Antibody Fv variants against the Obg OCT domain

The target is the OCT domain of the GTPase Obg from Bacillus subtilis.

Target sequence: TMENEEVPFNITRDPDGVFVLSGDSLERLFKMTDFSRDESVKRFARQMRGMGVDEALRERGAKDGDIIRLLEFEFEFID

Starting Fv, numbered sequentially along each chain: VH: QVQLVQSGAEVKKPGASVKVSCKASGYTFTSHKIHWVRQAPGQGLEWMGYIFTYYGDTKYNEKFKGKATMTSDTSASTAYMELSSLRSDDTAVYYCARGNILSLAFLYWGQGTTVTVSS VL: DIVMTQSPSTLSASVGDRVTITCKASQSVSDDLAWYQQKPGKAPKLLISDATRLKSGVPSRFSGSGSGTEFTLTISSLQPDDFATYFCQQYDSLPYTFGQGTKLEIK

Predicted complex (target, then binder):
Amino acid sequence: TMENEEVPFNITRDPDGVFVLSGDSLERLFKMTDFSRDESVKRFARQMRGMGVDEALRERGAKDGDIIRLLEFEFEFID
Amino acid sequence: QVQLVQSGAEVKKPGASVKVSCKASGYTFTSHKIHWVRQAPGQGLEWMGYIFTYYGDTKYNEKFKGKATMTSDTSASTAYMELSSLRSDDTAVYYCARGNILSLAFLYWGQGTTVTVSS
Amino acid sequence: DIVMTQSPSTLSASVGDRVTITCKASQSVSDDLAWYQQKPGKAPKLLISDATRLKSGVPSRFSGSGSGTEFTLTISSLQPDDFATYFCQQYDSLPYTFGQGTKLEIK
């Protein structure tokens, strides 16, 4: 079977070394998440992991504690 | 690197109030909740509540409603907790702490602020 | 409130020993459990999150196991730096609650 070539997210680096996440699927997920609710936070983390974001960041050289930006939020990579 | 630096030790008399600060650096202040945890002398840890600095909304452990008031100043990247009507059993070390959007465990802790309430 | 009960309250052990600390929750907390180490005069330090996930930089002699209502922190070969007080904490539901602590002392 042909592999699906859709990339649900992109990773770039800004001049300060921040890993910048983008992509329609990931941004839509972020915008639908209520980060004031623990259950929503847990679901978002699970879905990000399921999309392969952790693996992609690790392949790009991300270390524990490196800064990730997605839209207006910044948070630390957990390796 | 993420740092949480708290204000210095306080000695207060019963009936007074105290406001503890927690200055954050090394991350985007509005992206995370700041939690407060207390530890009475020789005792365990108690979660008191949080402020989500993005919206300014708070959640309190019911035990501390009316005792604690949590606020923040985003322009100073600082969270505050005010304790009112102090009693001797409010003597404790008070910590601010922060989780991560990917994990709710407390990755970062302030150094603690000792509040002593004595006559 | 979910009550977290640690045992034992105090544990005396020697360097090189294998030690086990247990944490029981009064209801299921799924995998939403952390272990912290605290030394006198210092803030707690995160060792393990999500019951089993070792924090980067924490020695591999520390491990966590369990889910639901019973959890275990194990130190496979005790080192001098490990003498401290250990706390479990659930973050499955508010209010978050901590165990009463286990003081690990040198024998």
């Amino acid at each position: 079977t042909m592999e699906n070539e859709e990339v649900p997210f992109n990773i770039t680096r800004d001049p300060d070394g921040v890993f910048v996440l983008s992509g329609d699927s990931l941004e839509r997920l972020f915008k639908m998440t209520d980060f004031s609710r623990d259950e929503s936070v847990k679901r978002f983390a699970r879905q990000m992991r399921g999309m392969g974001v952790d693996e992609a960041l690790r392949e790009r050289g991300a270390k524990d504690g490196d800064i990730i930006r997605l839209l207006e939020f910044e948070f630390e990579f957990i390796d | 690197q993420v740092q949480l630096v708290q204000s210095g030790a306080e000695v207060k008399k019963p009936g007074a109030s105290v406001k503890v600060s927690c200055k954050a650096s090394g991350y985007t202040f509005t992206s995370h909740k700041i939690h407060w945890v207390r530890q009475a002398p020789g005792q365990g840890l108690e979660w008191m509540g949080y402020i989500f600095t993005y919206y300014g909304d708070t959640k309190y452990n019911e035990k501390f409603k009316g005792k604690a008031t949590m606020t923040s100043d985003t322009s100073a990247s600082t969270a505050y907790m005010e304790l009112s009507s102090l009693r001797s059993d409010d003597t404790a070390v008070y910590y601010c702490a922060r989780g991560n959007i990917l994990s709710l465990a407390f990755l970062y802790w302030g150094q603690g602020t000792t509040v002593t309430v004595s006559s | 409130d979910i009550v977290m009960t640690q045992s034992p309250s105090t544990l005396s052990a020697s360097v090189g020993d294998r030690v086990t600390i247990t944490c029981k929750a009064s209801q299921s907390v799924s995998d939403d459990l952390a272990w912290y180490q605290q030394k006198p005069g210092k803030a707690p330090k995160l060792l393990i999150s999500d019951a089993t996930r070792l924090k980067s930089g924490v020695p591999s002699r520390f491990s966590g196991s369990g889910s639901g209502t019973e959890f275990t922190l194990t130190i496979s070969s005790l080192q001098p730096d490990d003498f401290a007080t250990y706390f479990c904490q659930q973050y499955d539901s508010l209010p978050y609650t901590f165990g009463q602590g286990t003081k690990l002392e040198i024998k």

All structures and binding effects described here are computed predictions, not laboratory measurements.

Round 1 applies light-chain Lys55Arg to the starting design, and the variant is predicted to bind more tightly. Both side chains form a salt bridge from CDR-L2 to target Asp64, though arginine's broad guanidinium group may hold the carboxylate in a better geometry. CDR-H3 also shifts: heavy-chain Leu102 and Leu107 reach target Ile78, and heavy-chain Ile101 trades target Phe73 for Phe44, so part of the benefit may be indirect. This variant becomes the current lead.

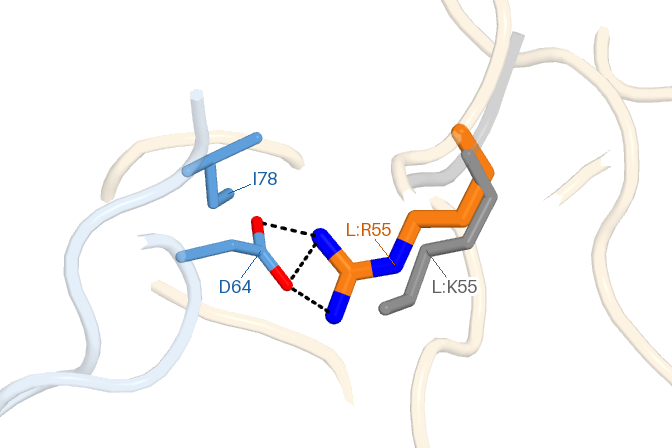
Light-chain Lys55Arg near target Asp64 and Ile78, with the old side chain in gray, the new one in orange and target residues in blue. The close-ups each come from a single predicted structure, whose polar contacts are dashed; the description keeps to bonds found in a majority of the models.

Round 2, heavy-chain Phe106Leu + light-chain Arg53Lys, comes out slightly ahead in the prediction. Heavy-chain position 106, in CDR-H3, makes no lasting target contact with either side chain. In CDR-L2, the arginine lies against target Ile78 and hydrogen-bonds to its backbone, whereas the lysine rests on target Asp79. Both sit near the like charge of target Arg49. The small gain cannot be assigned to either change, and both are carried forward.

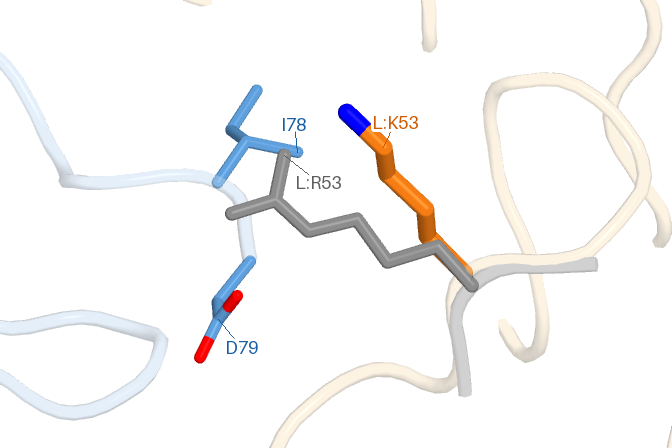
Light-chain Arg53Lys near target Ile78 and Asp79, with the old binder overlaid on the new pose.

In round 3, light-chain Arg is placed at two CDR-L2 sites, Lys53Arg + Ser56Arg, and predicted affinity is about the same. Light-chain Arg56 keeps the serine's hydrogen bonds to target Asp64, touches target Gly65 and adds a salt bridge to target Asp66. Light-chain Arg53, however, lies near target Arg58 as well as Arg49, so repulsion may offset the new attraction. Neither change is kept.

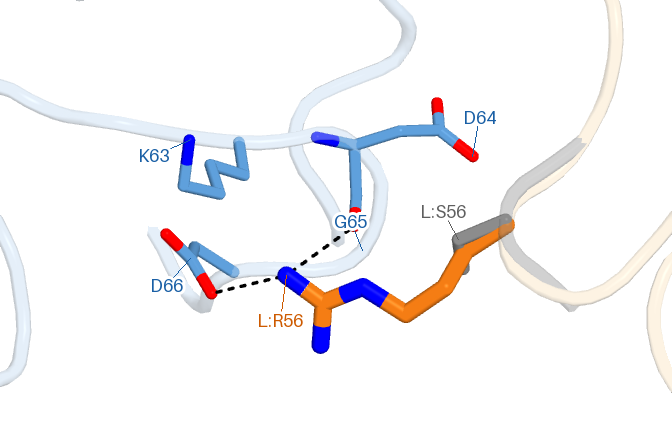
Light-chain Ser56Arg beside target Lys63, Asp64, Gly65 and Asp66.

Round 4 tests heavy-chain Tyr50Asn + Tyr108Thr, which is expected to be a far weaker binder than the current lead. Heavy-chain Tyr50 in CDR-H2 leans on target Asp38 and hydrogen-bonds to it, while heavy-chain Tyr108 in CDR-H3 hydrogen-bonds to target Glu76. The replacements are polar but apparently too short to reach these carboxylates. Heavy-chain His32 also loses its hold on target Glu74 and Phe75. The pair is discarded.

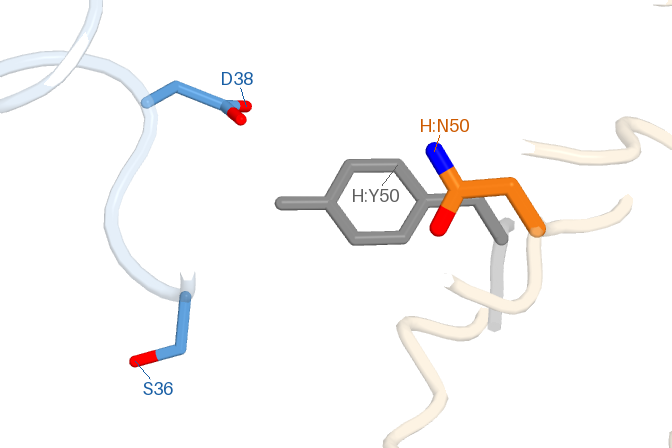
Heavy-chain Tyr50Asn with target Ser36 and Asp38.

With heavy-chain Tyr54Gly + light-chain Asp92His in round 5, predicted affinity is lower. Glycine removes the CDR-H2 tyrosine's hydrogen bond to target Glu72 and its contact with target Phe73. Light-chain position 92, in CDR-L3, bonds to target Lys42 through its backbone, which histidine preserves. The cost could come from the missing side chain, a more flexible loop or the loss of negative charge near that lysine. The current lead stands.

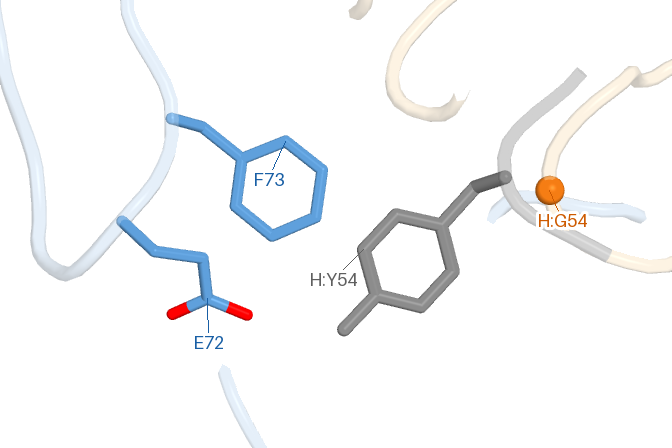
Heavy-chain Tyr54Gly with target Glu72 and Phe73.

Round 6 makes heavy-chain Tyr50Asn alone, and the design is predicted to bind more weakly. The hydrogen bond and packing against target Asp38 disappear again, supporting a need for tyrosine's length and hydroxyl group here. The drop is smaller than in round 4, which suggests that heavy-chain Tyr108Thr adds a penalty of its own there. The tyrosine stays.

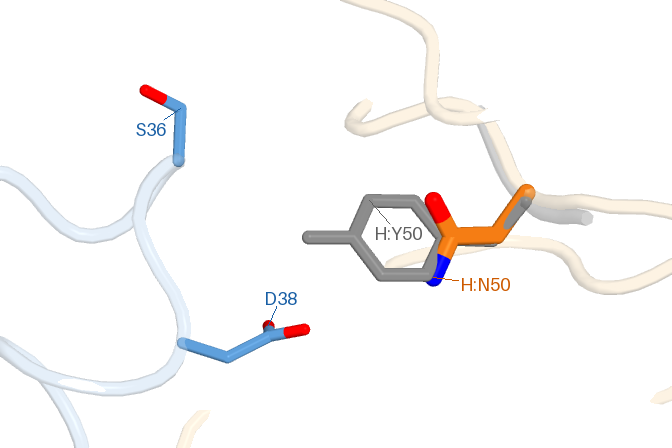
Heavy-chain Tyr50Asn beside target Ser36 and Asp38.

Heavy-chain Ser103Asp, in round 7, comes out behind in the prediction. The CDR-H3 serine only grazes target Ile78, and the aspartate finds no stable partner. Elsewhere, heavy-chain Ser31 leaves target Phe73 and heavy-chain Leu107 leaves target Glu76, although other contacts form. An unpaired charge beside the loop's hydrophobic residues may be costly to shield from water. The change is dropped.

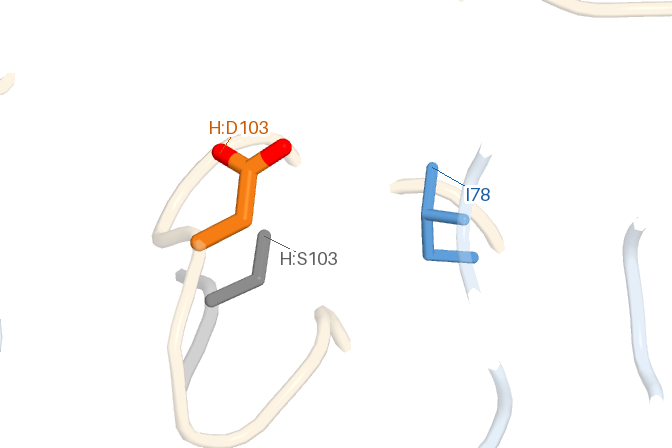
Heavy-chain Ser103Asp near target Ile78.

Round 8 introduces light-chain Arg55Phe + Tyr96His, and a weaker binder is expected. Phenylalanine can supply neither the salt bridge to target Asp64 nor the hydrogen bond that the current lead's arginine makes to the backbone of target Asp79. The CDR-L3 histidine retains a hydrogen bond to target Asp38, but heavy-chain Lys33 loses its salt bridge to that residue. Disturbance at either acidic site could explain the result, and neither change is retained.

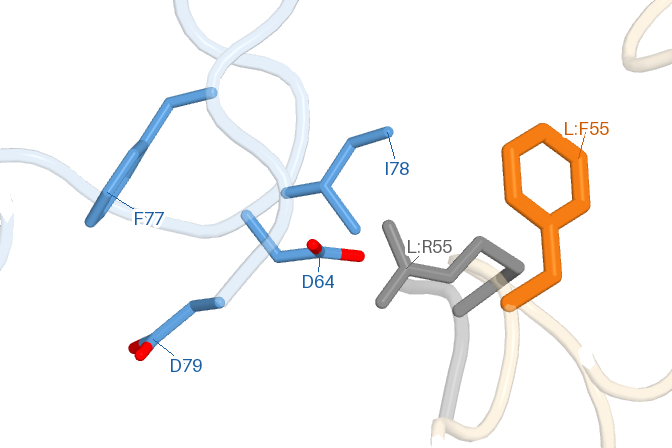
Light-chain Arg55Phe among target Asp64, Phe77, Ile78 and Asp79.

The charge reversal of round 9, light-chain Lys53Asp, leaves predicted affinity essentially unchanged. It removes a positive charge near target Arg49 but gives up the contact with target Asp79. These effects may cancel, or the position may simply contribute little, which would also fit rounds 2 and 3. The current lead keeps its lysine.

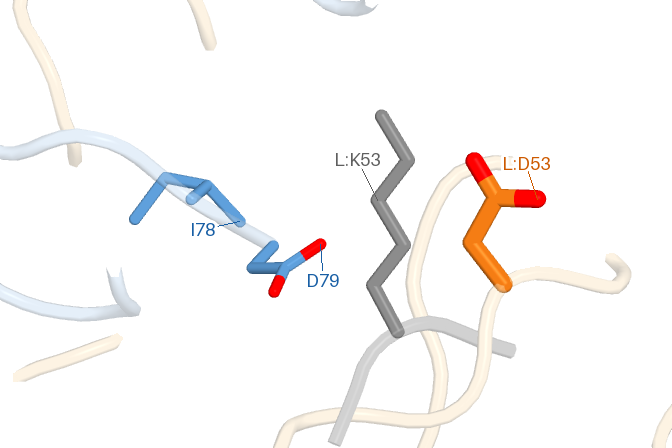
Light-chain Lys53Asp with target Ile78 and Asp79.

Round 10, light-chain Leu54Arg, comes out level in the prediction. Either side chain at this CDR-L2 position has only marginal contact with target Asp64 and Asp79, and the arginine forms no salt bridge. A positive charge in the vicinity of acidic residues seems to offer little unless it is placed to pair with one. The change is not adopted.

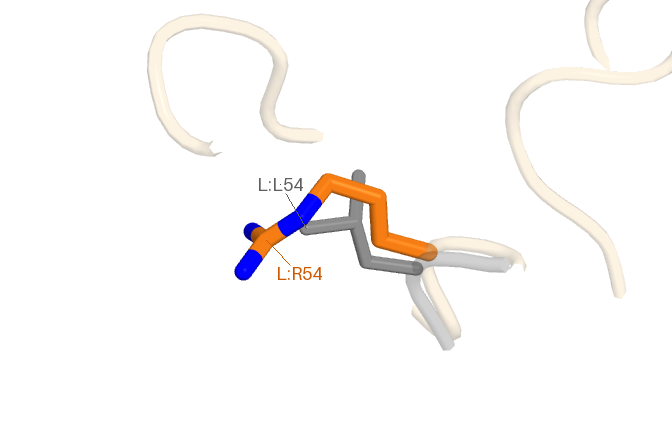
Light-chain Leu54Arg, with no target residue near enough to be drawn.

In round 11, heavy-chain Tyr54Asn is predicted to bind about as tightly as the current lead. Asparagine loses the hydrogen bond to target Glu72 and only brushes target Phe73, so the tyrosine's contacts appear dispensable. The loss in round 5 therefore more plausibly reflects glycine itself, light-chain Asp92His or their combination. The current lead is unchanged.

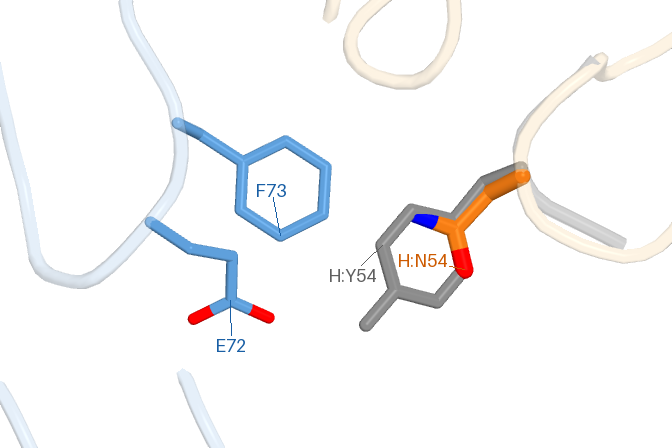
Heavy-chain Tyr54Asn beside target Glu72 and Phe73.

Round 12 makes light-chain Asp50Ile, and predicted affinity is lower. The CDR-L2 aspartate scarcely meets target Ile78, and isoleucine establishes no contact, so direct interactions do not explain the result. Heavy-chain Leu107 and Tyr108 both disengage from target Glu76, which may point to an indirect effect on CDR-H3. The aspartate remains.

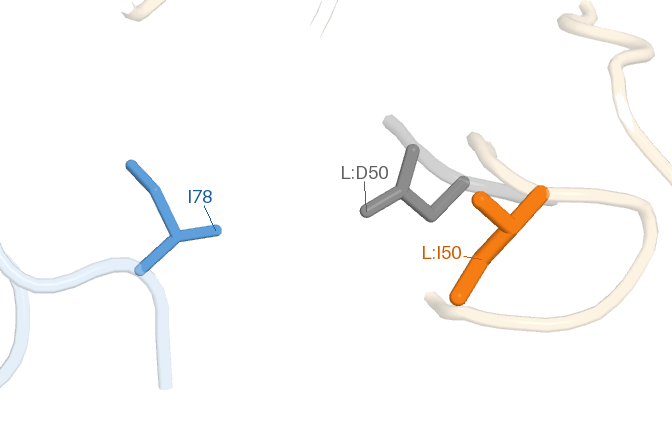
Light-chain Asp50Ile near target Ile78.

With heavy-chain Ile101Leu, round 13 yields what is expected to be a stronger binder. The CDR-H3 isoleucine sits against target Phe35, Phe73 and Phe75, and leucine keeps these contacts while also reaching target Phe30. The two side chains are equal in size, but leucine branches farther from the backbone, a shape that probably fills this aromatic cluster better. The variant becomes the current lead.

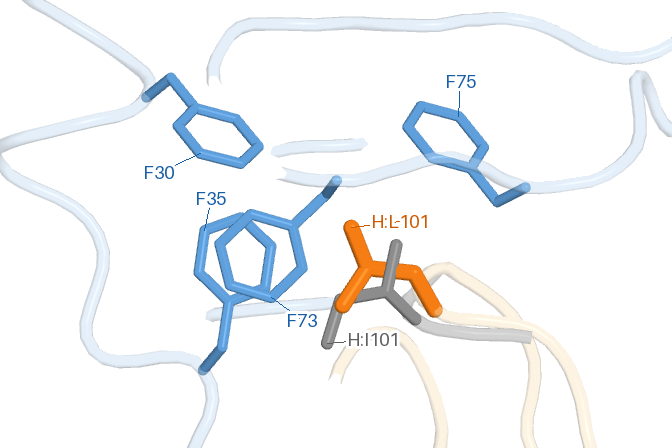
Heavy-chain Ile101Leu among target Phe30, Phe35, Phe73 and Phe75.

Round 14 tests light-chain Tyr91Asp, with no appreciable change in predicted affinity. This CDR-L3 position keeps its backbone hydrogen bond to target Lys42 and gains a salt bridge to it, while light-chain Asp92 loses its own backbone bond to the same lysine. Since that lysine already has a partner in light-chain Asp32, another carboxylate may add little. The change is set aside.

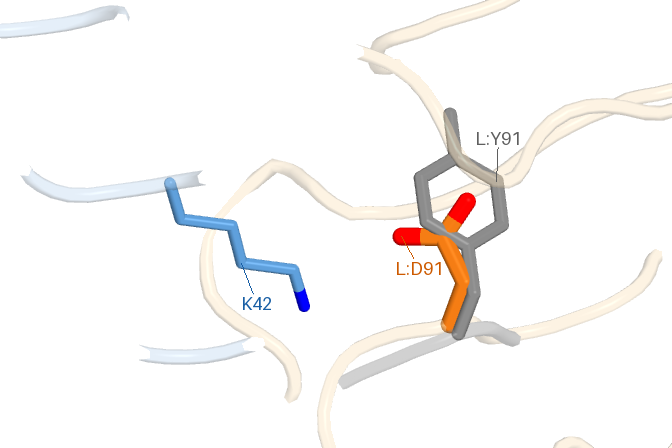
Light-chain Tyr91Asp with target Lys42.

In round 15, heavy-chain Tyr55Asp + Asp57Thr is predicted to bind slightly more tightly. Both CDR-H2 positions lie near target Ser36. Heavy-chain position 55 hardly touches it before or after, while the new threonine stays against it but lacks the hydrogen bond of the aspartate it replaces. These contacts do not account for the gain, and neither change is tested alone. Both are carried forward.

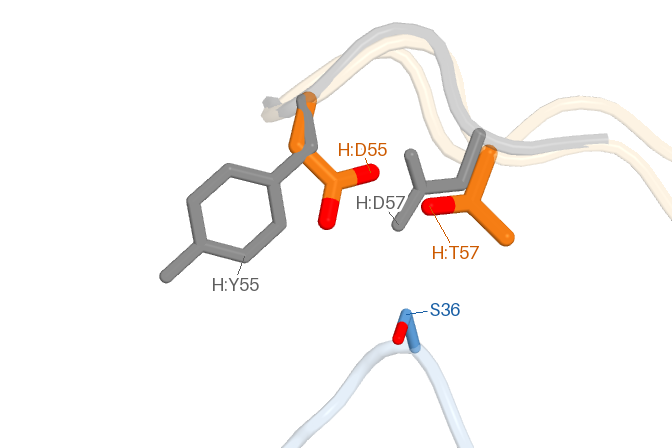
Heavy-chain Tyr55Asp + Asp57Thr near target Ser36.

The round 15 variant is the best overall, and its predicted affinity is far higher than that of the starting design, with a confidently modelled interface. It carries heavy-chain Tyr55Asp + Asp57Thr + Ile101Leu + Phe106Leu and light-chain Arg53Lys + Lys55Arg.

Final Fv: VH: QVQLVQSGAEVKKPGASVKVSCKASGYTFTSHKIHWVRQAPGQGLEWMGYIFTYDGTTKYNEKFKGKATMTSDTSASTAYMELSSLRSDDTAVYYCARGNLLSLALLYWGQGTTVTVSS VL: DIVMTQSPSTLSASVGDRVTITCKASQSVSDDLAWYQQKPGKAPKLLISDATKLRSGVPSRFSGSGSGTEFTLTISSLQPDDFATYFCQQYDSLPYTFGQGTKLEIK

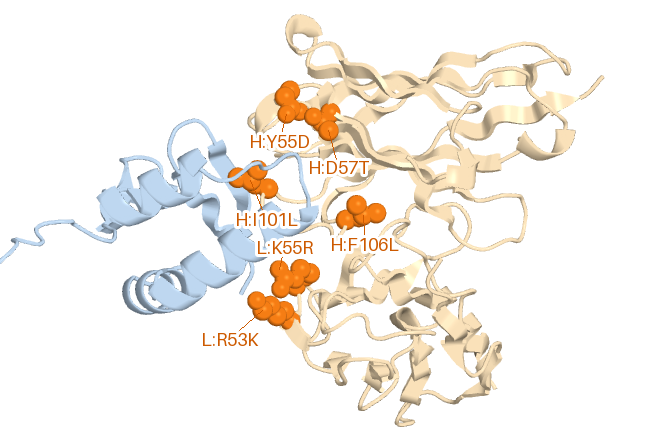
The whole final complex, with the target in pale blue, the binder in pale orange and side chains that differ from the start as orange spheres.

Against this target, the predictions favor a well-fitted hydrophobic center surrounded by polar groups long enough to reach their partners. The center comes from CDR-H3, where leucine suits heavy-chain position 101 better than isoleucine against target Phe30, Phe35, Phe73 and Phe75. Heavy-chain Leu102 extends this patch to target Phe44 and Met48, and heavy-chain Phe52 adjoins it, although neither is varied here.

Around that center, target Asp38 favors tyrosine at heavy-chain position 50, accompanied by heavy-chain Lys33 and light-chain Tyr96. Target Glu76 pairs with heavy-chain Arg98 and probably needs the reach of heavy-chain Tyr108. Target Asp64 favors arginine over lysine at light-chain position 55, and target Lys42 appears adequately served by light-chain Asp32 and the CDR-L3 backbone.

The predictions disfavor shortening heavy-chain Tyr50, placing aspartate at heavy-chain position 103 and replacing light-chain Asp50 with isoleucine. Heavy-chain Tyr54Gly + light-chain Asp92His and light-chain Arg55Phe + Tyr96His are also disfavored as pairs. Light-chain positions 53 and 54 tolerate changes in charge, and heavy-chain position 54 accepts asparagine. Variants with extra salt bridges from light-chain position 56 or 91 show no predicted gain, so the fit of the central side chains and the existing polar anchors deserve priority over added charge.